Engineer: The target is a C-type lysozyme inhibitor domain-containing protein from Phormidesmis priestleyi, possibly just one domain of it.

Target sequence: MFCLHLCHENTCSQGKAFVATFTQDKAKVTLLDTRQVLRMRQVRSGSGIQYVNAGYHLFSKGKEARIEINNKPAYENCVTP

Starting design, a 91-residue minibinder: SNHSNLSMKKVRRVLKKASKLVKRAKKTGSPAAKKEAIAYVEKNQKTMEAFQDYMMDVEDSLDEGELSMEYMIVKGAYMRFPQELQELMNQ

In silico complex, binder last:
């Protein structure tokens, strides 16, 4: 996937990656291994920023991110360039 | 647009077939079956995005007791499917 300037490509452990696009209170996440696209909404978080849709949780803090699926790690140690 | 053209029956059928394809690929270990499962997910991504928007809208607007049984069944399938797919991809 080619991302010019509004996307945040996240390189994660085990060769996984996702791309995220953020608006004021939403995120659109493309999981590059499965080609799934997730439309997520921001929720309150005590540390960093969290987005959710059903069982998907995206946690973002600074240049670091991770994704949980049904409370289990799925995309870990993700960083944006 | 919004979810006005979304059918819970269609979403349910997509999730059922996607799960069947993923399970078959996991069982056989076939690279072709894996590609078929992923292609089906990609083909139906617009339907899944519409359902994702629908879930956010209805759960913002309706109490749990106002949600239909069909919606709850489809949501359950939706929540289980990502783990099934991740397990295939990690195989």
């Amino acid at each position: 996937m080619f991302c010019l300037h509004l996307c945040h490509e996240n390189t994660c452990s085990q060769g996984k990656a996702f791309v995220a696009t953020f608006t004021q209170d939403k995120a659109k996440v493309t999981l590059l291994d499965t080609r799934q696209v997730l439309r997520m909404r921001q929720v309150r978080s005590g540390s960093g920023i969290q987005y959710v849709n059903a069982g998907y949780h995206l946690f973002s803090k600074g240049k670091e991110a991770r994704i949980e699926i049904n409370n289990k790690p799925a995309y870990e140690n993700c960083v944006t360039p | 647009s919004n979810h006005s053209n979304l059918s819970m029956k269609k979403v349910r059928r997509v999730l059922k077939k996607a799960s069947k394809l993923v399970k078959r690929a996991k069982k056989t270990g076939s690279p072709a079956a894996k590609k078929e499962a992923i292609a089906y997910v990609e083909k139906n991504q617009k339907t899944m995005e519409a359902f994702q928007d629908y879930m956010m809208d209805v759960e913002d607007s309706l109490d749990e007791g106002e949600l239909s049984m069909e919606y709850m069944i489809v949501k359950g399938a939706y929540m289980r499917f990502p783990q099934e797919l991740q397990e295939l991809m990690n195989q």

What is the site like?

Analyst: It consists of strands and adjoining loops. The binder's second helix lies along the target stretch bearing R35, V37, R39 and R41, while its third faces target A54, Y56, I69, N70, Y75 and K16. All structures and outcomes here are computed rather than measured, with each mutation's effect inferred from a prediction of the interface.

Engineer: The first round is P82G. In the third helix, that proline rests against target Y56 and I69. What happens?

Analyst: The predicted gain is large, and this becomes the current lead. Glycine only grazes those residues, but binder Q52 and Y78 gain hydrogen bonds to target N53, and binder K75 reaches target A54. Removing the ring may relieve helix strain or let the surfaces settle closer.

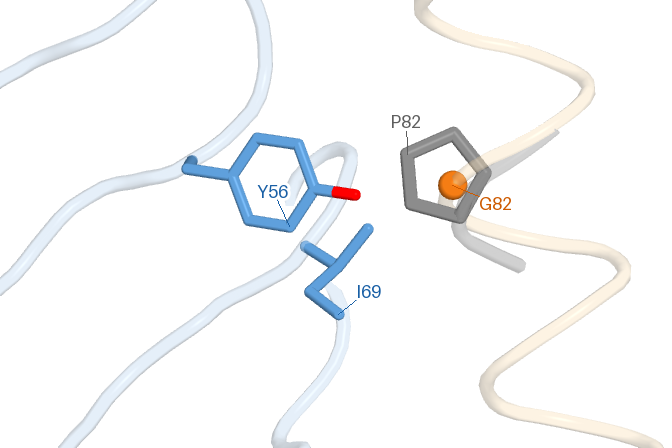
P82G beside target Y56 and I69, with the old side chain gray, the new one orange and target residues blue. Dashes in these pictures mark polar contacts in a single prediction; the discussion ignores those that don't recur across predictions.

Engineer: With G82 carried forward, what about Q83P? The neighboring glutamine hydrogen-bonds to target N70.

Analyst: It ranks far lower. Proline touches target I69 but loses the N70 bond, and the recently gained contacts of binder Q52 and K75 disappear. Lacking a backbone amide hydrogen, it probably disturbs the helix too.

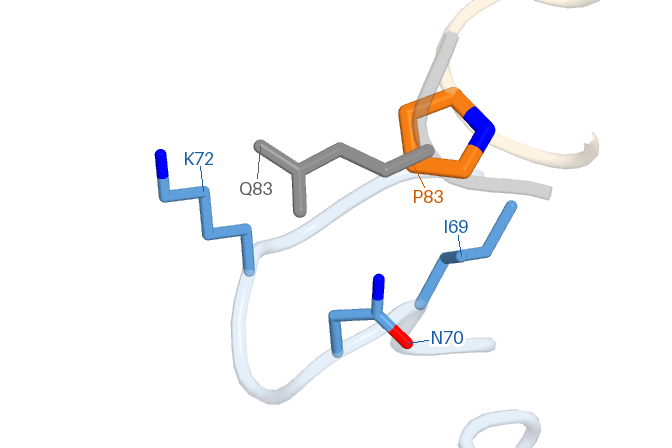
Q83P with target I69, N70 and K72.

Engineer: In the second helix, D53 forms a salt bridge with target R39. How does D53S fare?

Analyst: Predicted affinity is much lower, and the binder has no reliable placement. Serine is short and neutral, so losing a well-placed charge partner for the arginine is a plausible cause.

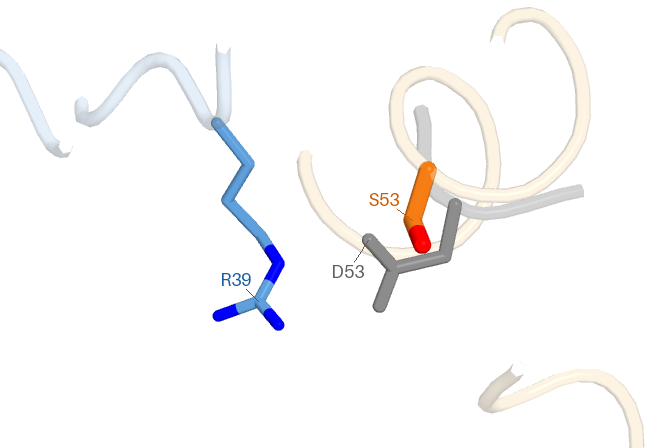
D53S overlaid on the earlier design's pose, with target R39.

Engineer: Next is G82F, where the glycine just brushes target Y56 and I69.

Analyst: That is expected to reduce affinity sharply. The docking becomes uncertain, so there are no new contacts to trust. With glycine ahead of both proline and phenylalanine, this spot seems to have little room for a side chain.

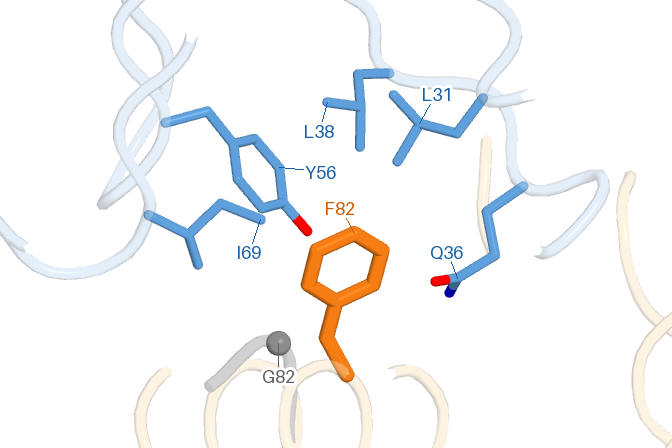
G82F among target L31, Q36, L38, Y56 and I69.

Engineer: And M79A? This third-helix methionine lies against target A54, G55 and N70, and its backbone hydrogen-bonds to N70.

Analyst: The predicted loss is large. Alanine keeps the backbone bond but gives up the packing. Binder Q52 picks up target L38 while losing its bond to N53, and binder M56 leaves target R41. The methionine probably helps seat the whole interface.

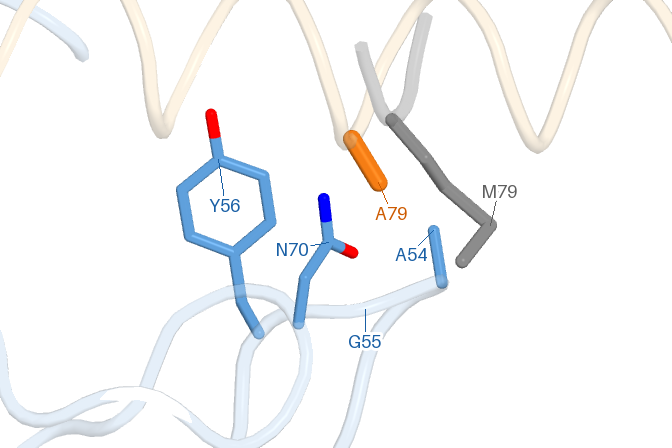
M79A with target A54, G55, Y56 and N70.

Engineer: Now E59W+M79Y. E59, in the second helix, has no lasting target contact, and M79 covers target A54, G55 and N70.

Analyst: Together they rank far below the current lead. Tryptophan meets target R41, and tyrosine retains A54, G55 and the backbone bond, but no longer packs against N70. Binder E42 and K75 also lose their contacts with target R35 and A54. The bulky rings may shift the helices, though neither can be blamed alone.

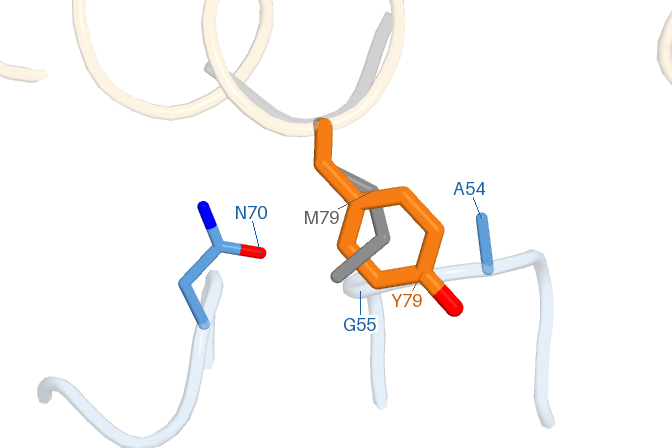
M79Y with target A54, G55 and N70.

Engineer: What about M56Q+L85H? M56, in the second helix, leans on target R39 and R41, and L85, in the third, on target T34 and Q36.

Analyst: The pair is predicted to be very harmful. Glutamine trades its packing for a hydrogen bond to the target R39 backbone, and histidine keeps only T34. Lost nonpolar coverage may outweigh the new bond, but the two effects are not separable.

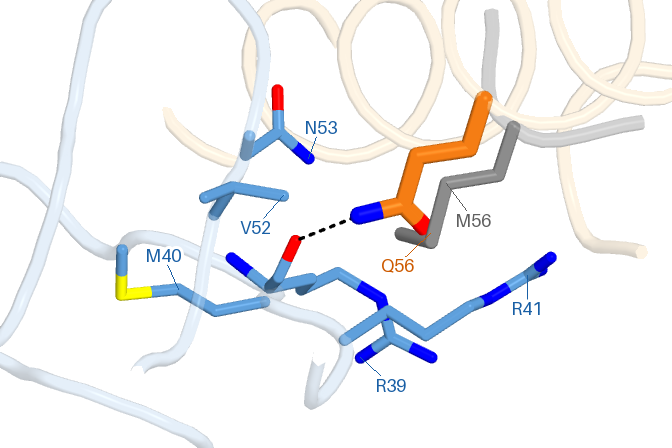
M56Q with target R39, M40, R41, V52 and N53.

Engineer: Then E42F+L85K. Binder E42 sits against target R35, and L85 against target T34 and Q36.

Analyst: Predicted affinity falls steeply, with no dependable arrangement of the complex. One mutation removes an acid beside an arginine, and the other puts a charge where leucine was packed. Either or both could be responsible.

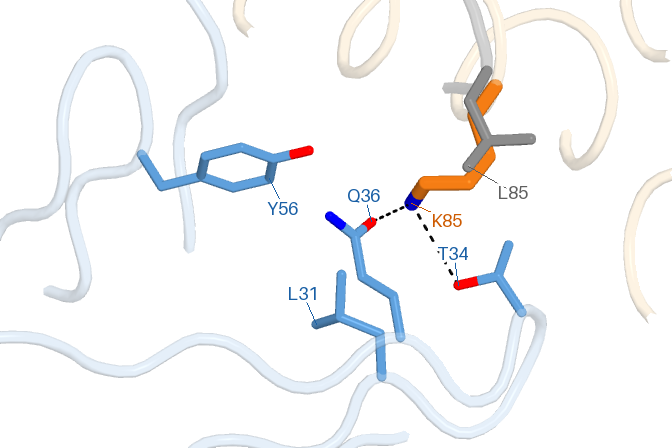
L85K with target L31, T34, Q36 and Y56.

Engineer: Q52, in the second helix, hydrogen-bonds to the backbone of target V37 and R39, and both bonds with and touches target N53. What does Q52M do?

Analyst: It brings a large predicted loss, leaving the binding mode unresolved. Methionine is similar in size but lacks the amide that both donates and accepts hydrogen bonds. The target's exposed strand backbone probably needs such a partner.

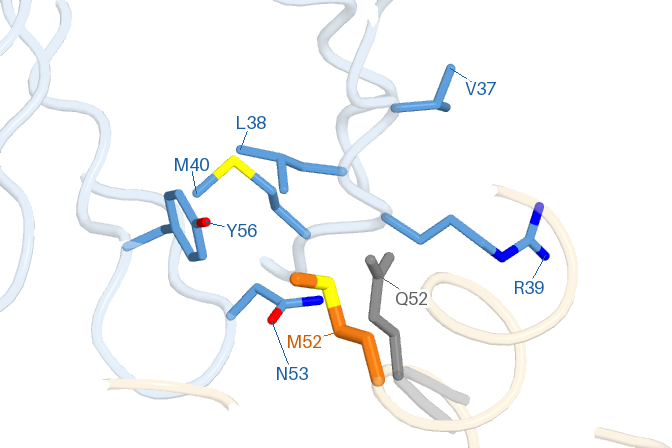
Q52M overlaid on the earlier design's pose, with target V37, L38, R39, M40, N53 and Y56.

Engineer: On the third helix, Q86 nestles against target I69, A74 and Y75. How about Q86K?

Analyst: It ranks much lower, and no convincing complex emerges. Lysine would bring positive charge near target K16 and K72, so repulsion is one possibility.

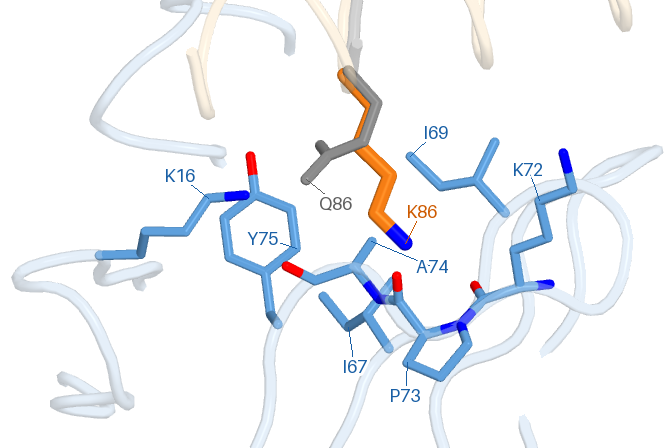
Q86K overlaid on the earlier design's pose, with target K16, I67, I69, K72, P73, A74 and Y75.

Engineer: And Q86L, replacing the same glutamine beside target I69, A74 and Y75?

Analyst: Leucine is also expected to reduce affinity greatly, again without a trustworthy placement. Charge therefore cannot explain both results. Despite the hydrophobic neighbors, glutamine's shape and neutral polar tip seem to suit this spot.

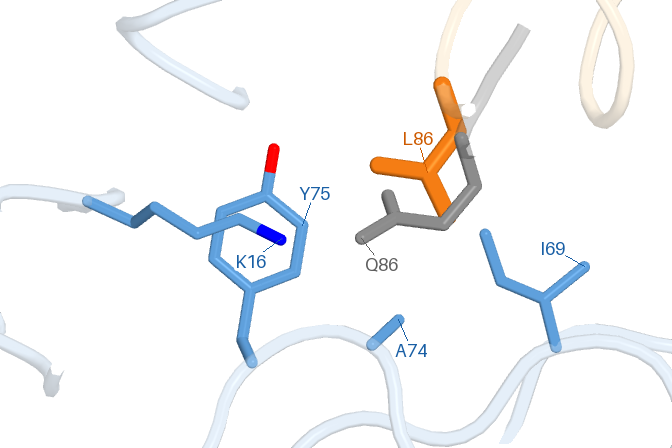
Q86L with target K16, I69, A74 and Y75.

Engineer: Next is E49D+F81M. E49, in the second helix, touches target V37 and R39 and salt-bridges to R39. F81, in the third, only skims target Q36.

Analyst: Predicted affinity is far lower. Aspartate still touches R39 but loses the salt bridge and the V37 contact, while methionine skims Q36 as before. The shorter acid may lack the reach, although F81M could also matter by altering the binder's own packing.

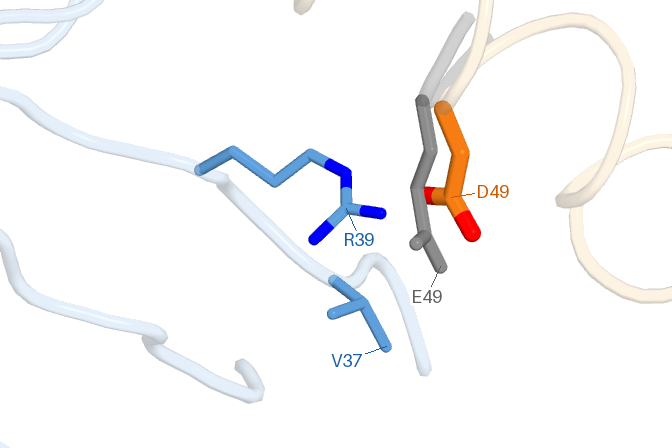
E49D with target V37 and R39.

Engineer: What about D53E, at the binder aspartate paired with target R39?

Analyst: That is a large predicted loss, and the binder's position becomes uncertain. The charge is preserved and the side chain only a carbon longer. Taken with D53S, this suggests the position needs both an acid and aspartate's particular geometry.

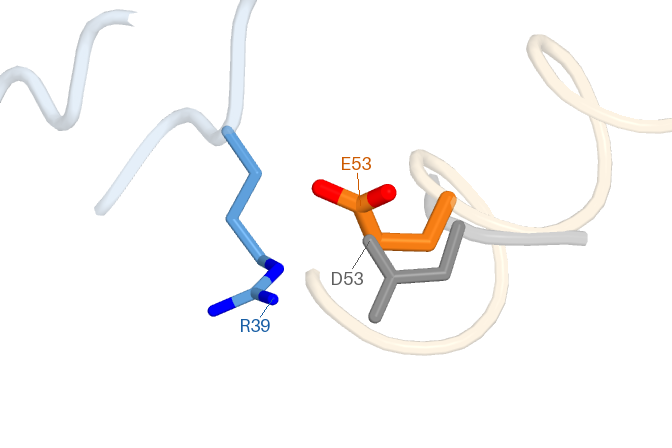
D53E overlaid on the earlier design's pose, with target R39.

Engineer: And M79H, at the methionine spanning target A54, G55 and N70?

Analyst: It falls far down the ranking, with no well-defined docking. Alanine, histidine and the tyrosine-containing pair all trail methionine, whose long, flexible, nonpolar chain may follow this surface better than a stub or a ring.

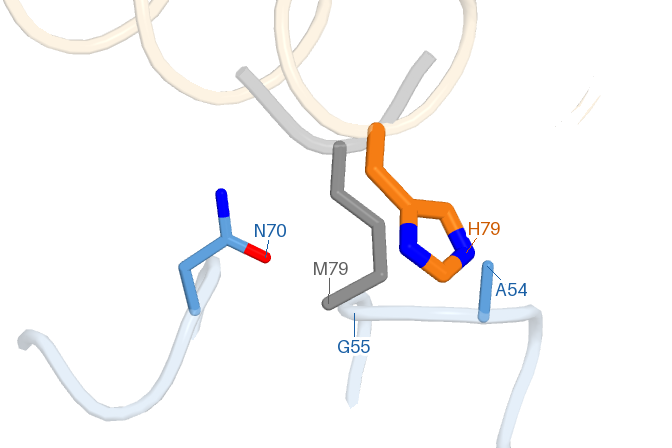
M79H with target A54, G55 and N70.

Engineer: In the second helix, Q45 touches target V37 and hydrogen-bonds to its backbone. How does Q45M compare?

Analyst: It is predicted to be strongly harmful. Methionine contacts target Q36 and V37, but the hydrogen bond is gone. As at binder position 52, nonpolar contact appears a poor substitute for an amide facing the strand backbone.

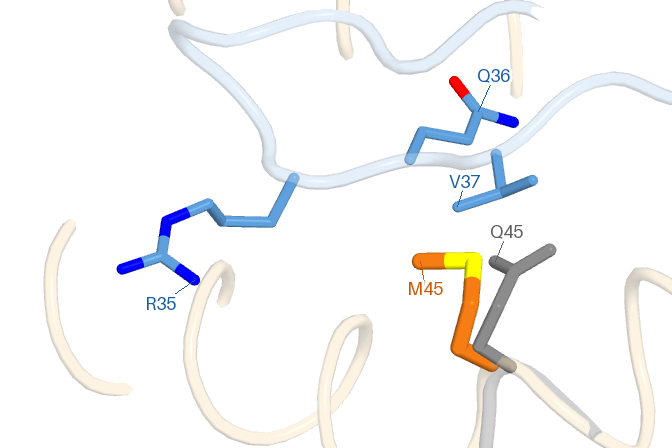
Q45M with target R35, Q36 and V37.

Engineer: What of K75E? That third-helix lysine rests on target A54.

Analyst: Predicted affinity drops a long way, and the complex cannot be modelled with confidence. A contact with alanine doesn't readily explain this. Reversing the charge might upset interactions within the binder, but that is speculation.

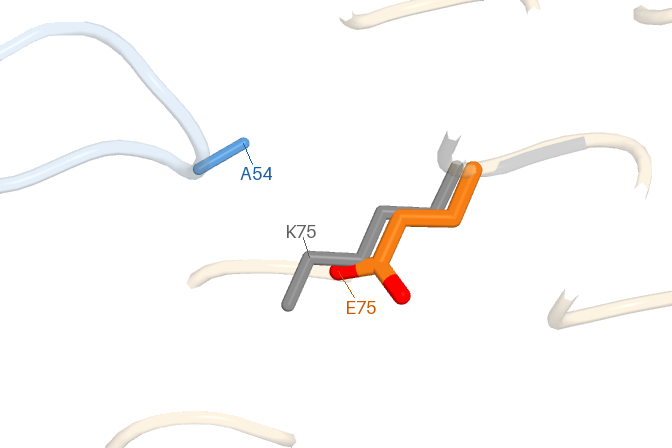
K75E overlaid on the earlier design's pose, with target A54.

Engineer: Now Q83E+N90D, both in the third helix. Q83 hydrogen-bonds to target N70, and N90 to target K16.

Analyst: This is expected to enhance affinity, a clear gain that makes it the current lead. E83 keeps the N70 bond and adds a salt bridge to target K72. D90 forms one with K16, though it also lies near the like-charged target D33. Binder Q86 gains a bond to D33 and leaves target A74. Matching the lysines with acids of unchanged length probably helps, but the credit belongs to the pair.

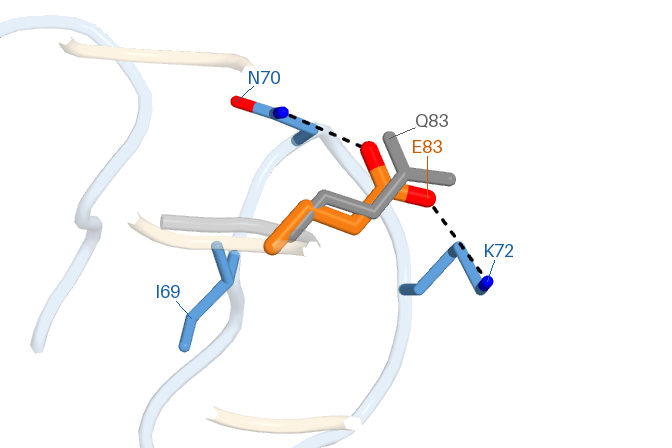
Q83E with target I69, N70 and K72.

Engineer: On that background, what about A18G+L85F? A18, in the first helix, has no stable target contact, and L85 meets target T34 and Q36.

Analyst: The pair is predicted to be harmless but no real improvement, so the current lead stays. Glycine makes no steady contact either, and phenylalanine meets the same residues as leucine. Position 85 seems to tolerate a larger hydrophobic group, unless the two mutations offset each other.

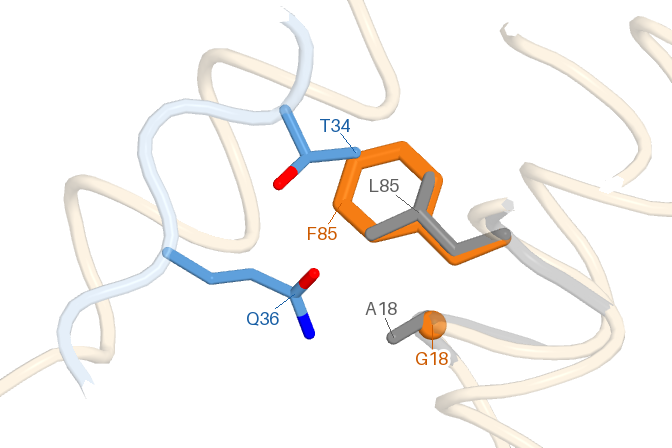
L85F and A18G, with target T34 and Q36.

Engineer: Which design is best overall?

Analyst: The one carrying P82G+Q83E+N90D. It ranks far higher than the start, and its interface is predicted with confidence.

Final sequence: SNHSNLSMKKVRRVLKKASKLVKRAKKTGSPAAKKEAIAYVEKNQKTMEAFQDYMMDVEDSLDEGELSMEYMIVKGAYMRFGEELQELMDQ

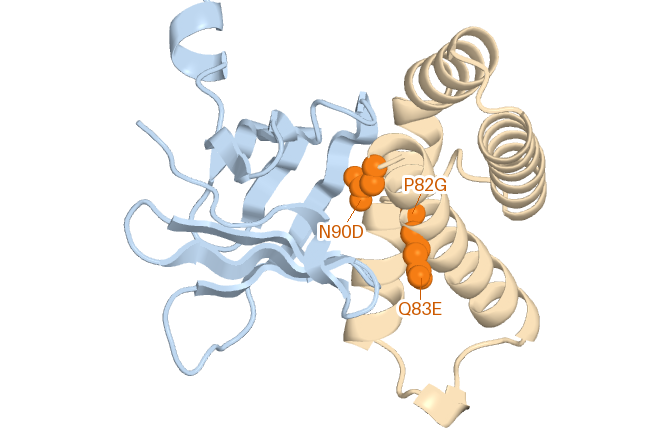
The final complex, with the target pale blue, the binder pale orange and side chains that differ from the start as orange spheres.

Engineer: So what does this target want from a binder?

Analyst: Along the second helix, the predictions favor glutamines at binder positions 45 and 52, bonding to the target's strand backbone, and acids of the right length facing its arginines. Binder E49 and D53 pair with target R39, E42 with R35, and D60 with R41, though that last pairing is untested. Binder M56 adds nonpolar cover over R39 and R41.

Along the third helix, they favor glycine at 82 opposite target Y56 and I69, methionine at 79 over the target's A54 and G55 loop, lysine at 75 and glutamine at 86. Acids at 83 and 90 are favored together, facing target K72 and K16. Position 85 appears to prefer a hydrophobic residue, though that evidence comes only from paired mutations.

The predictions argue against proline at 82 or 83, bulk at 82, shrinking 79 or giving it a ring, and replacing the interface glutamines with hydrophobic residues. Even a charge-preserving swap at the acids around target R39 looks risky, because reach seems to matter as well as charge.